# Fitting a nanobody to a phage-related protein

A tyrosine at the end of a helix offers its broad aromatic ring to a binder on this target, a phage-related protein from Pseudomonadota. Around it lie a neighbouring leucine, further helices and an acidic tail.

Target sequence: MTGGKYDDYLEQRGRLIILQQLACEFNGHMHEERIQGILDRYLISRSIEWVRTQLRKLSELGAVKLQQDGGKLIAGLTRVGRDHIERRSPLDGVAWPDDEA

Starting nanobody (VHH, 123 residues): QVQLQESGGGLVQPGGSLRLSCAASGFTVSKYEMNWVRQAPGEGREWVSSIIGRSGDIYYADSVKGRFTIARDNVKNTLYLLMDSLKSDDTAVYYCARIYLGRRDPPGNAVSWGQGTQVTVSS

Structure prediction before any mutation:
């Protein structure tokens, strides 16, 4: 276990990645399993329960809207989430996009 | 073009030490999240250590904490992994990786990988 600081860092970066990937979807929606696979590509290899925790947090922040399909979550990006990734309005507990070099 | 080249791997006895290097070009190492990841034969990837560009915060996997040290040299634009007290379980190909999560989300540019360097720990 890497300790609470790294877990907090991963959650905040994972939340950003989720929003960024949703913004790339034509319809702005994505199933939880696809989200899990995307996070794995970004070196965040976590359980589906961990992913659901991030999705619920993003929903509490107003950044995504959650639906259920057969007991699985589908996340859709909101305007609040888009405003964060475009650096217009920061969300507490979500990593800020990296600066341009 | 972003490029990462690992070096410094080799064969070492248990208890030995190695220093891995990751020479970076096309970007400034100190501005990005840099990672060491390893993969043993037939295994999935295992995260080893990170250093965060803006904050300089450093993190280690529990399996290597106290034995490995991540560092960067901004003059040489190089990431290091100093490996002490090596065990057979540390045998793997070690990769460095850069993560960039800019405002524009181009999936192909988010993670850049090196080619890897083999570390073998055998008695």
């Amino acid at each position: 276990m890497t300790g609470g600081k790294y877990d907090d860092y991963l959650e905040q970066r994972g939340r950003l990645i989720i929003l960024q990937q949703l913004a790339c979807e034509f319809n702005g929606h994505m199933h939880e399993e696809r989200i899990q696979g995307i996070l794995d590509r970004y070196l965040i290899s976590r359980s589906i329960e961990w992913v659901r925790t991030q999705l619920r947090k993003l929903s509490e922040l107003g950044a995504v809207k959650l639906q259920q399909d057969g007991g699985k979550l589908i996340a859709g990006l909101t305007r609040v989430g888009r405003d964060h990734i475009e650096r217009r309005s920061p969300l507490d507990g979500v990593a800020w996009p990296d600066d341009e070099a | 073009q972003v490029q990462l080249q690992e070096s410094g791997g080799g064969l070492v006895q248990p208890g030995g030490s190695l220093r891995l290097s990751c020479a970076a070009s096309g970007f400034t190492v100190s501005k990005y999240e840099m990672n060491w990841v390893r993969q043993a034969p037939g295994e999935g990837r295992e995260w080893v250590s990170s250093i965060i560009g803006r904050s300089g915060d450093i993190y280690y996997a529990d399996s290597v904490k106290g034995r490995f040290t991540i560092a960067r040299d901004n003059v040489k634009n190089t990431l290091y992994l100093l490996m002490d007290s090596l065990k057979s379980d540390d045998t793997a190909v070690y990769y460095c990786a850069r993560i960039y999560l800019g405002r524009r989300d181009p999936p192909g540019n988010a993670v850049s990988w090196g080619q890897g360097t083999q570390v073998t720990v055998s008695s």

All structures and binding changes here are computed rather than measured, reflecting how a structure prediction model rates each variant's interface. Numbering runs sequentially along each chain, not by an antibody scheme, and "position" always refers to the nanobody.

At the start, the nanobody's CDR3 loop meets that tyrosine, Y42, along with the target's R13 to C24 stretch and its tail. CDR1 and CDR2 gather around target Y9, while framework residues reach target Y6 and L43. Each candidate is built on, and compared with, the best design so far.

## Y to W at position 59, L to E at position 101

In CDR2, Y59 lies against target K5, Y6 and Y9. In CDR3, L101 nestles among target R13, L16, I17 and Y42, its backbone hydrogen-bonded to D98. What happens when they become tryptophan and glutamate?

Computed binding goes down sharply. E101 forms a salt bridge with target R13 but loses the leucine's other nonpolar contacts, W59 leaves target Y9, and the nanobody settles differently. A charge in a largely nonpolar pocket is a likely cause, though either substitution may contribute.

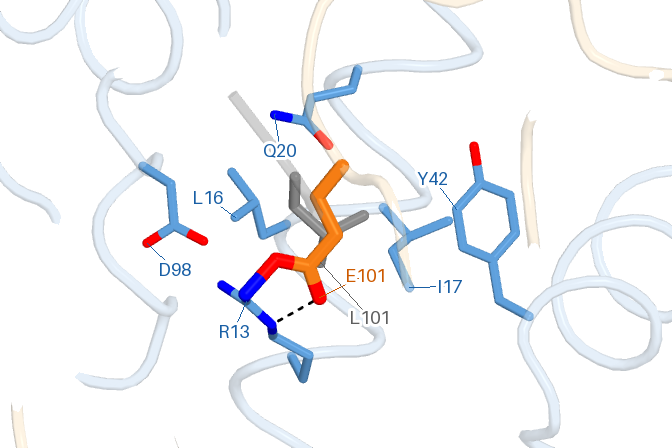
L to E at position 101 (old side chain gray, new orange), with target R13, L16, I17, Q20, Y42 and D98 in blue. The close-ups each come from a single predicted structure, whose polar contacts are dashed; some don't hold up in repeat predictions, and the text doesn't count them.

## E to D at position 33, A to L at position 110

E33 in CDR1 rests on target Y9, hydrogen-bonds to it and forms a salt bridge with R13. A110 in CDR3 touches target Y42. How do a shorter acid and a bulkier hydrophobic residue fare?

The predicted effect is negative. D33 keeps both polar links but no longer rests on the ring, while L110 still meets target Y42. Reduced reach or added bulk could be responsible.

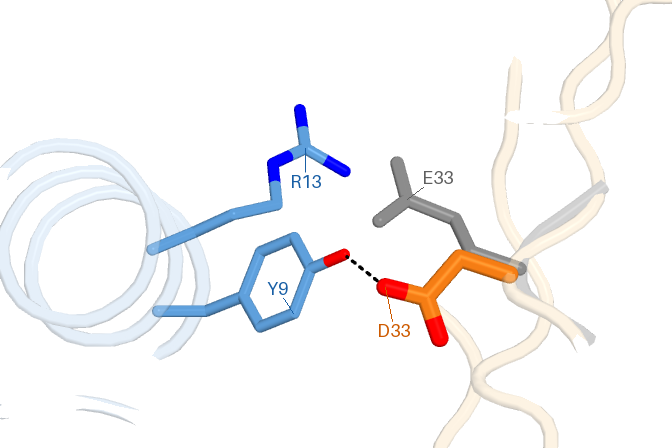
E to D at position 33, with target Y9 and R13.

## Y to F at position 59, G to K at position 102

Y59 contacts target K5, Y6 and Y9, and the backbone of CDR3's G102 hydrogen-bonds to target Q20. What if the first loses its hydroxyl and the second becomes lysine?

Computed binding goes down. K102 keeps the backbone bond, but F59 loses target Y9, and the nanobody's Y100 loses its hydrogen bond to target E100. The loop may prefer glycine's flexibility, although this pair cannot establish that.

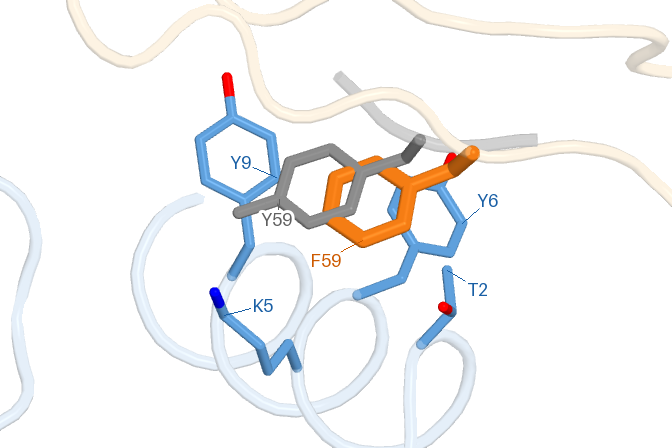
Y to F at position 59, with target T2, K5, Y6 and Y9.

## Y to E at position 100, A to L at position 110

CDR3's Y100 leans on target D98 and hydrogen-bonds to target E100, while A110 meets target Y42. What do glutamate and leucine do here?

Their predicted effect is negative. The new glutamate only grazes target D98, and L110 retains the tyrosine contact. Repulsion from the acidic tail is plausible, but the leucine may share the blame.

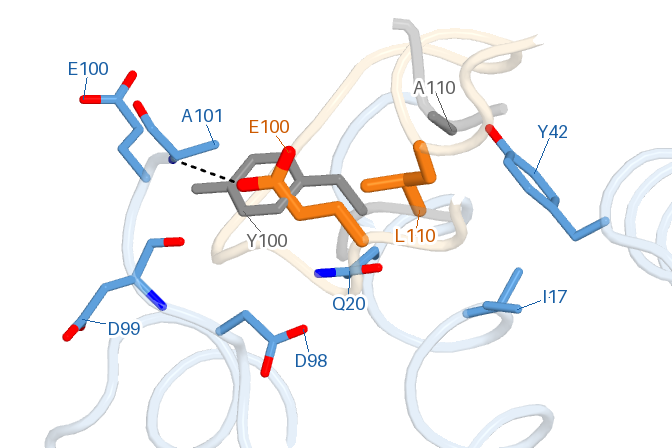
Y to E at position 100 and A to L at position 110, with target Y42, D98 and E100.

## D to G at position 105

D105 in CDR3 sits against target Q20 and C24. What follows from removing its side chain?

Computed binding holds steady, and the starting design remains the best design so far. G105 only brushes target Q20, suggesting that the aspartate's contacts contribute little overall.

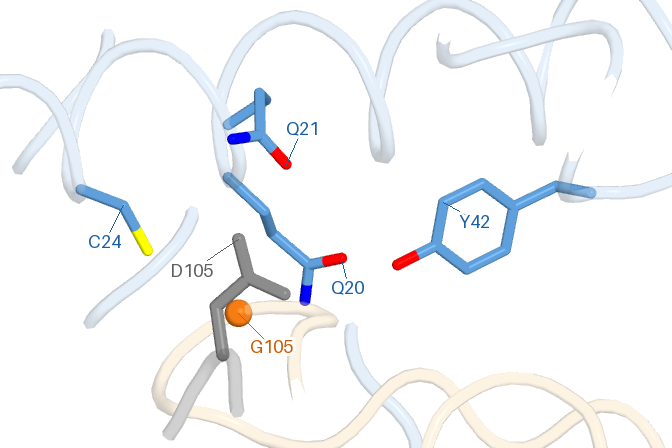
D to G at position 105, with target Q20, Q21, C24 and Y42.

## E to T at position 33, L to K at position 101

E33 engages target Y9 and R13, and L101 fills the pocket beside that same arginine. How does the interface respond to threonine and lysine?

The predicted effect is strongly negative. T33 loses the salt bridge and hydrogen bond, K101 makes only a backbone bond to target Q20, and the nanobody moves. Removing an acid while adding a positive charge probably suits the surroundings of target R13 poorly.

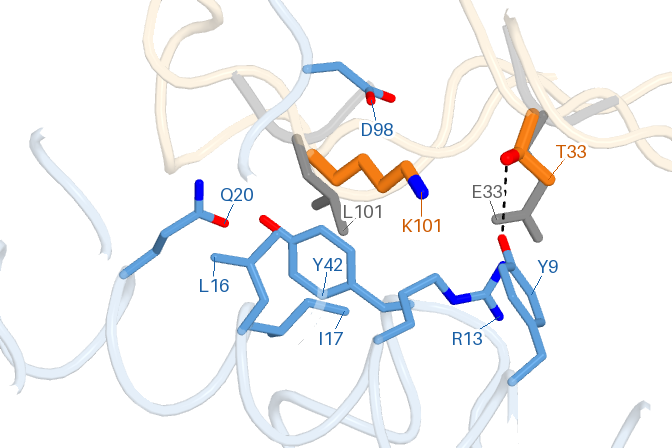
L to K at position 101 and E to T at position 33, with target Y9, R13, I17 and Y42.

## N to D at position 35, I to L at position 52

N35 in CDR1 touches target L43, and I52 in CDR2 touches target Y9. What comes of charging one and moving the other's branch point?

Computed binding goes down. L52 still meets target Y9, but D35 scarcely reaches target L43, and the framework's V37 loses it too. An acid may be unwelcome beside this leucine, though its effect is not isolated.

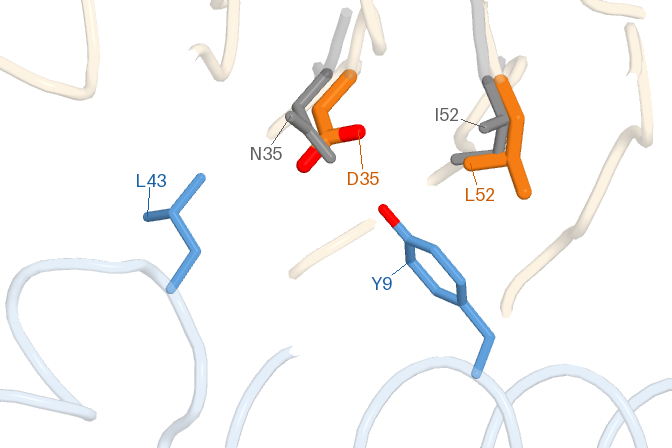
I to L at position 52 and N to D at position 35, with target Y9 and L43.

## K to R at position 31, P to L at position 107

K31 in CDR1 has no lasting partner, and P107 in CDR3 merely skims target Y42. What do arginine and leucine bring?

Computed binding goes up, and both substitutions are carried forward. R31 just reaches target A101, and L107 finds no consistent contact, so neither directly explains the gain. It may be indirect, since the nanobody's R103 eases off target R87 and forms a salt bridge with target E100.

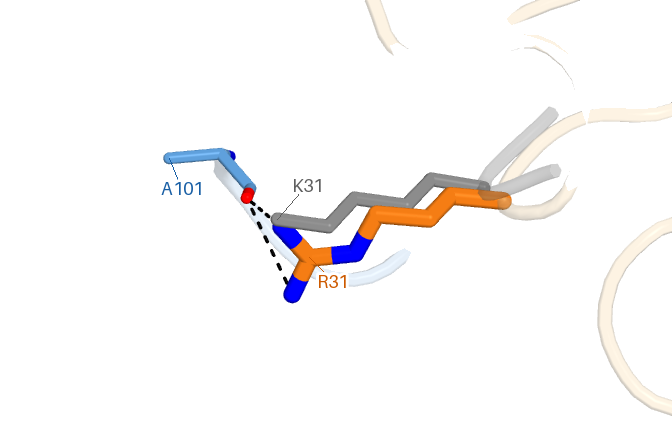
K to R at position 31, with target A101.

## A to S at position 110

The methyl group of A110 rests against target Y42. What does adding a hydroxyl do?

The predicted effect is positive, making this the best design so far. S110 itself touches the tyrosine only lightly, but the nanobody's I99 now reaches it, and L107 meets target C24. A small polar residue may let CDR3 settle more favorably.

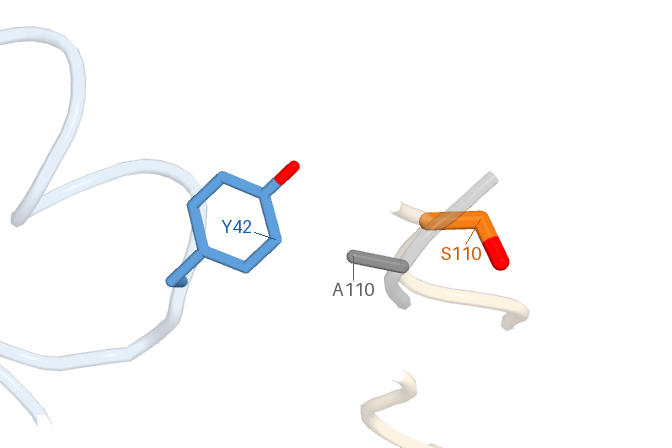
A to S at position 110, with target Y42.

## I to A at position 52, V to S at position 111

I52 lies on target Y9, and V111 in CDR3 lies on target Y42. What if both shrink?

Computed binding is about unchanged, and neither substitution is kept. A52 still contacts target Y9, S111 hydrogen-bonds to the backbone of target R41, and the nanobody's R54 reaches target W96 and P97. These gains may offset the lost nonpolar surface.

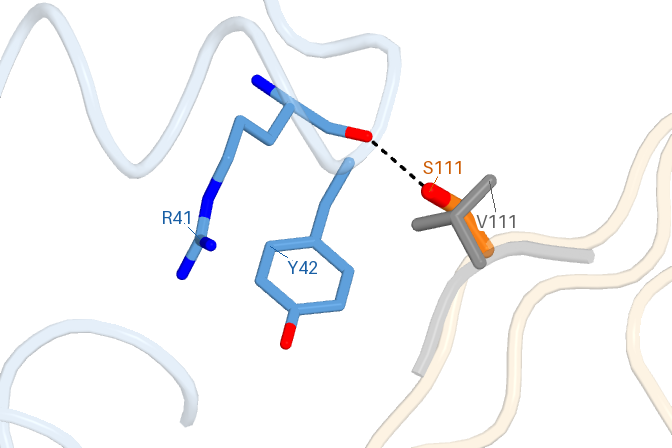
V to S at position 111, with target R41 and Y42.

## S to G at position 50

S50 in CDR2 makes only glancing contact with target Y6. How does glycine compare?

Computed binding goes down steeply. G50 has no regular partner, and the nanobody's R31 loses a hydrogen bond to the backbone of target E100. These changes hardly explain so large a drop; serine may support the nanobody's own local structure.

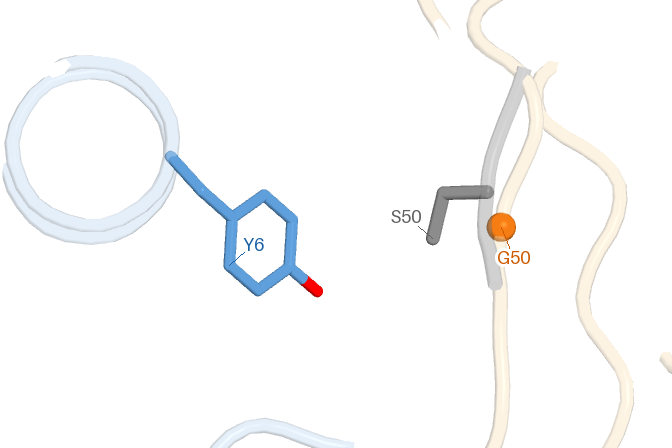
S to G at position 50, with target Y6.

## N to A at position 109

In the best design so far, CDR3's N109 hydrogen-bonds to target Q20 and touches Y42. What happens without its amide?

The predicted effect is neutral, so asparagine stays. A109 keeps the tyrosine contact without the hydrogen bond, which may be worth little more than bonding to water.

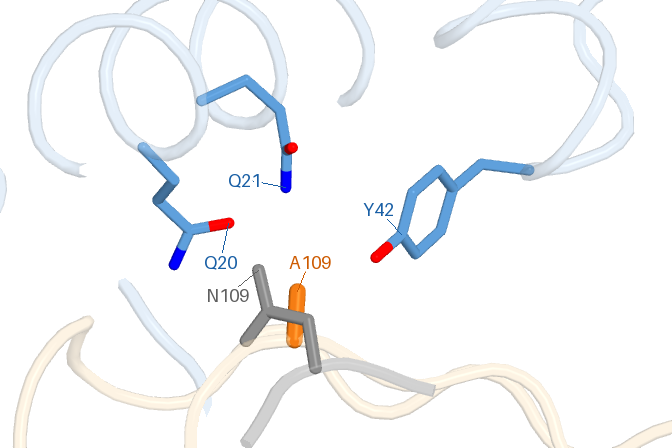
N to A at position 109, with target Q20, Q21 and Y42.

## P to N at position 106

P106 in CDR3 presses against target Q20 and C24. What results from trading its rigid ring for asparagine?

Computed binding stays level, and proline is retained. N106 has no stable contact, but the nanobody's R103 gains contact with target E100, and S110 with target Y42. The loop seems able to compensate.

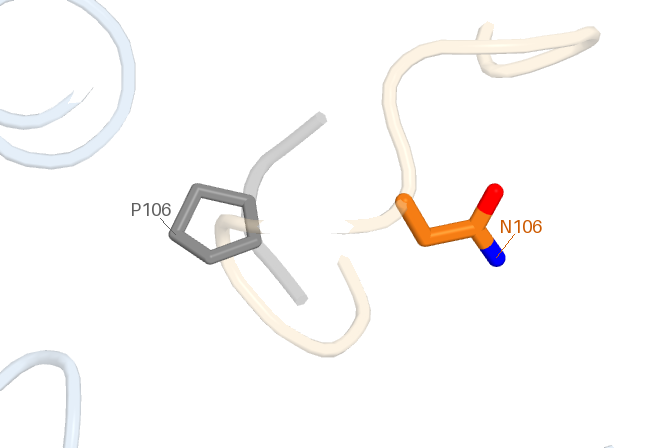
P to N at position 106, with the old binder overlaid on the new pose and no target residue near enough to draw.

## L to N at position 101

L101 occupies the pocket formed by target R13, L16, I17 and Y42. How does a polar residue of similar size fare?

The predicted effect is negative. N101 keeps target I17, Y42 and the backbone link to D98, and adds hydrogen bonds to Q20, but loses R13 and L16. The new bonds apparently cannot replace leucine's nonpolar fit.

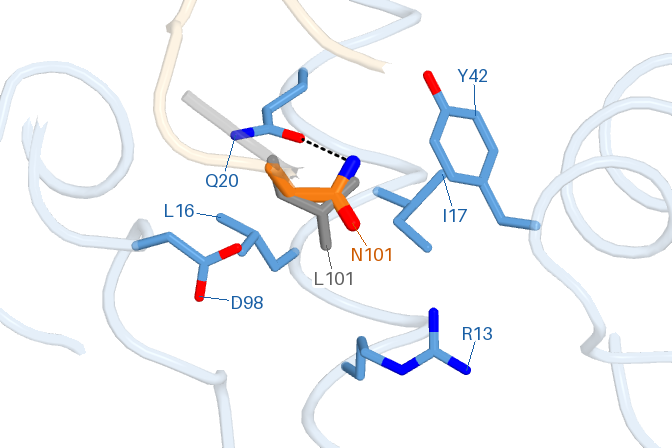
L to N at position 101, with target R13, L16, I17, Q20, Y42 and D98.

## Y to F at position 59

Y59 now spans target T2, K5, Y6 and Y9. What does removing its hydroxyl do when nothing else is substituted?

Computed binding hardly moves, and tyrosine stays. F59 keeps all those partners but target T2, so the ring probably does the work. This points toward lysine at position 102 as the earlier problem, although the surrounding design has since changed.

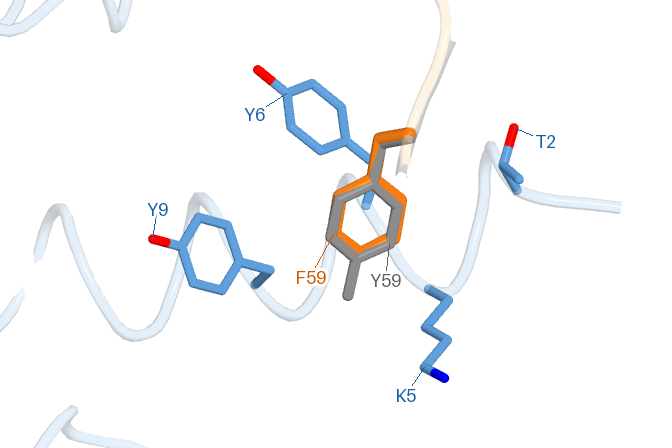
Y to F at position 59, with target T2, K5, Y6 and Y9.

## L to W at position 101, L to I at position 107

L101 sits in its pocket with its backbone bonded to target D98, and L107 touches target C24. What do tryptophan and isoleucine make of these sites?

The predicted effect is large and negative. W101 contacts target R13, I17 and Y42 but loses L16 and the bonds to D98, while I107 loses target C24. Tryptophan is probably too bulky to preserve the backbone pairing, though isoleucine may add to the loss.

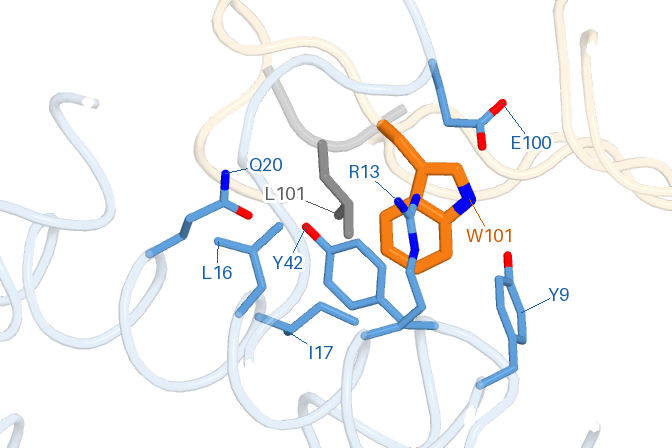
L to W at position 101, with target R13, L16, I17 and Y42.

## I to L at position 52

I52 rests against target Y9. What does its isomer leucine do alone?

Computed binding goes down. L52 still touches that tyrosine, so the contacts offer no explanation. Since alanine is tolerated in an earlier pair, leucine's shape may be the trouble. This substitution could also account for the drop seen alongside aspartate at position 35.

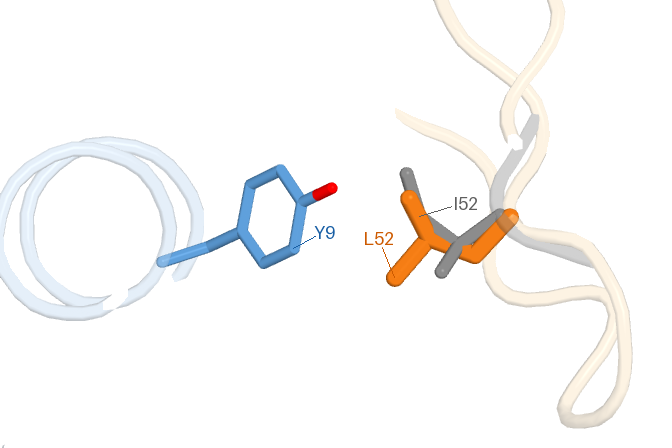
I to L at position 52, with target Y9.

## Y to S at position 32, R to F at position 103

Y32 in CDR1 grazes target A101. R103 in CDR3 touches target P97 and the similarly charged R87, and pairs its backbone with target D98. What happens with serine and phenylalanine?

Computed binding goes up, and both substitutions are kept. S32 has no persistent contact, F103 lies against target E86 and R87, and S110 gains a hydrogen bond to target Y42. Replacing charge repulsion with an aromatic contact is a plausible reason, but neither substitution is tested alone.

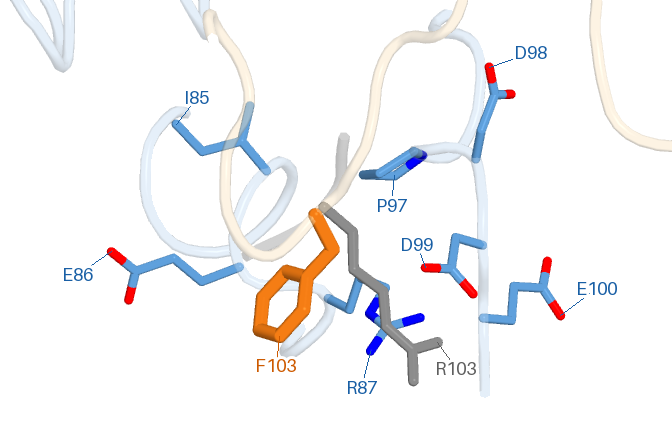
R to F at position 103, with target I85, E86, R87, P97 and D98.

## The resulting design

The best design overall carries K to R at position 31, Y to S at position 32, R to F at position 103, P to L at position 107 and A to S at position 110. Its computed binding is far above the starting design's, and its interface is predicted with confidence.

Final sequence: QVQLQESGGGLVQPGGSLRLSCAASGFTVSRSEMNWVRQAPGEGREWVSSIIGRSGDIYYADSVKGRFTIARDNVKNTLYLLMDSLKSDDTAVYYCARIYLGFRDPLGNSVSWGQGTQVTVSS

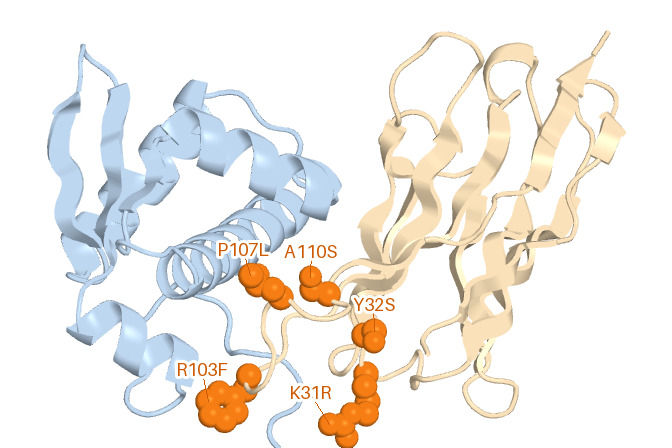
The final complex, with the target pale blue, the nanobody pale orange and side chains that differ from the start as orange spheres.

## What does this target want from a binder?

The predictions favor leucine at position 101, fitted among target R13, L16, I17 and Y42 with its backbone paired to D98. Every candidate with a charged, polar or larger residue there fares worse.

Around that anchor, the favored design uses glutamate at position 33 for target Y9 and R13, isoleucine at 52 for Y9, and tyrosine at 59, where phenylalanine also serves. Tyrosine at 100 faces the acidic tail, and glycine at 102 bonds to target Q20. The nanobody's N35, V37, I99 and W113 surround target L43.

The predictions also favor a small, polar serine at position 110 beside target Y42 and, on paired evidence only, an uncharged ring at 103 beside target R87. Positions 105, 106 and 109 tolerate the substitutions tried. The models argue against glycine at 50 and leucine at 52 and, more tentatively, against placing like charges near the target's arginines or its acidic tail.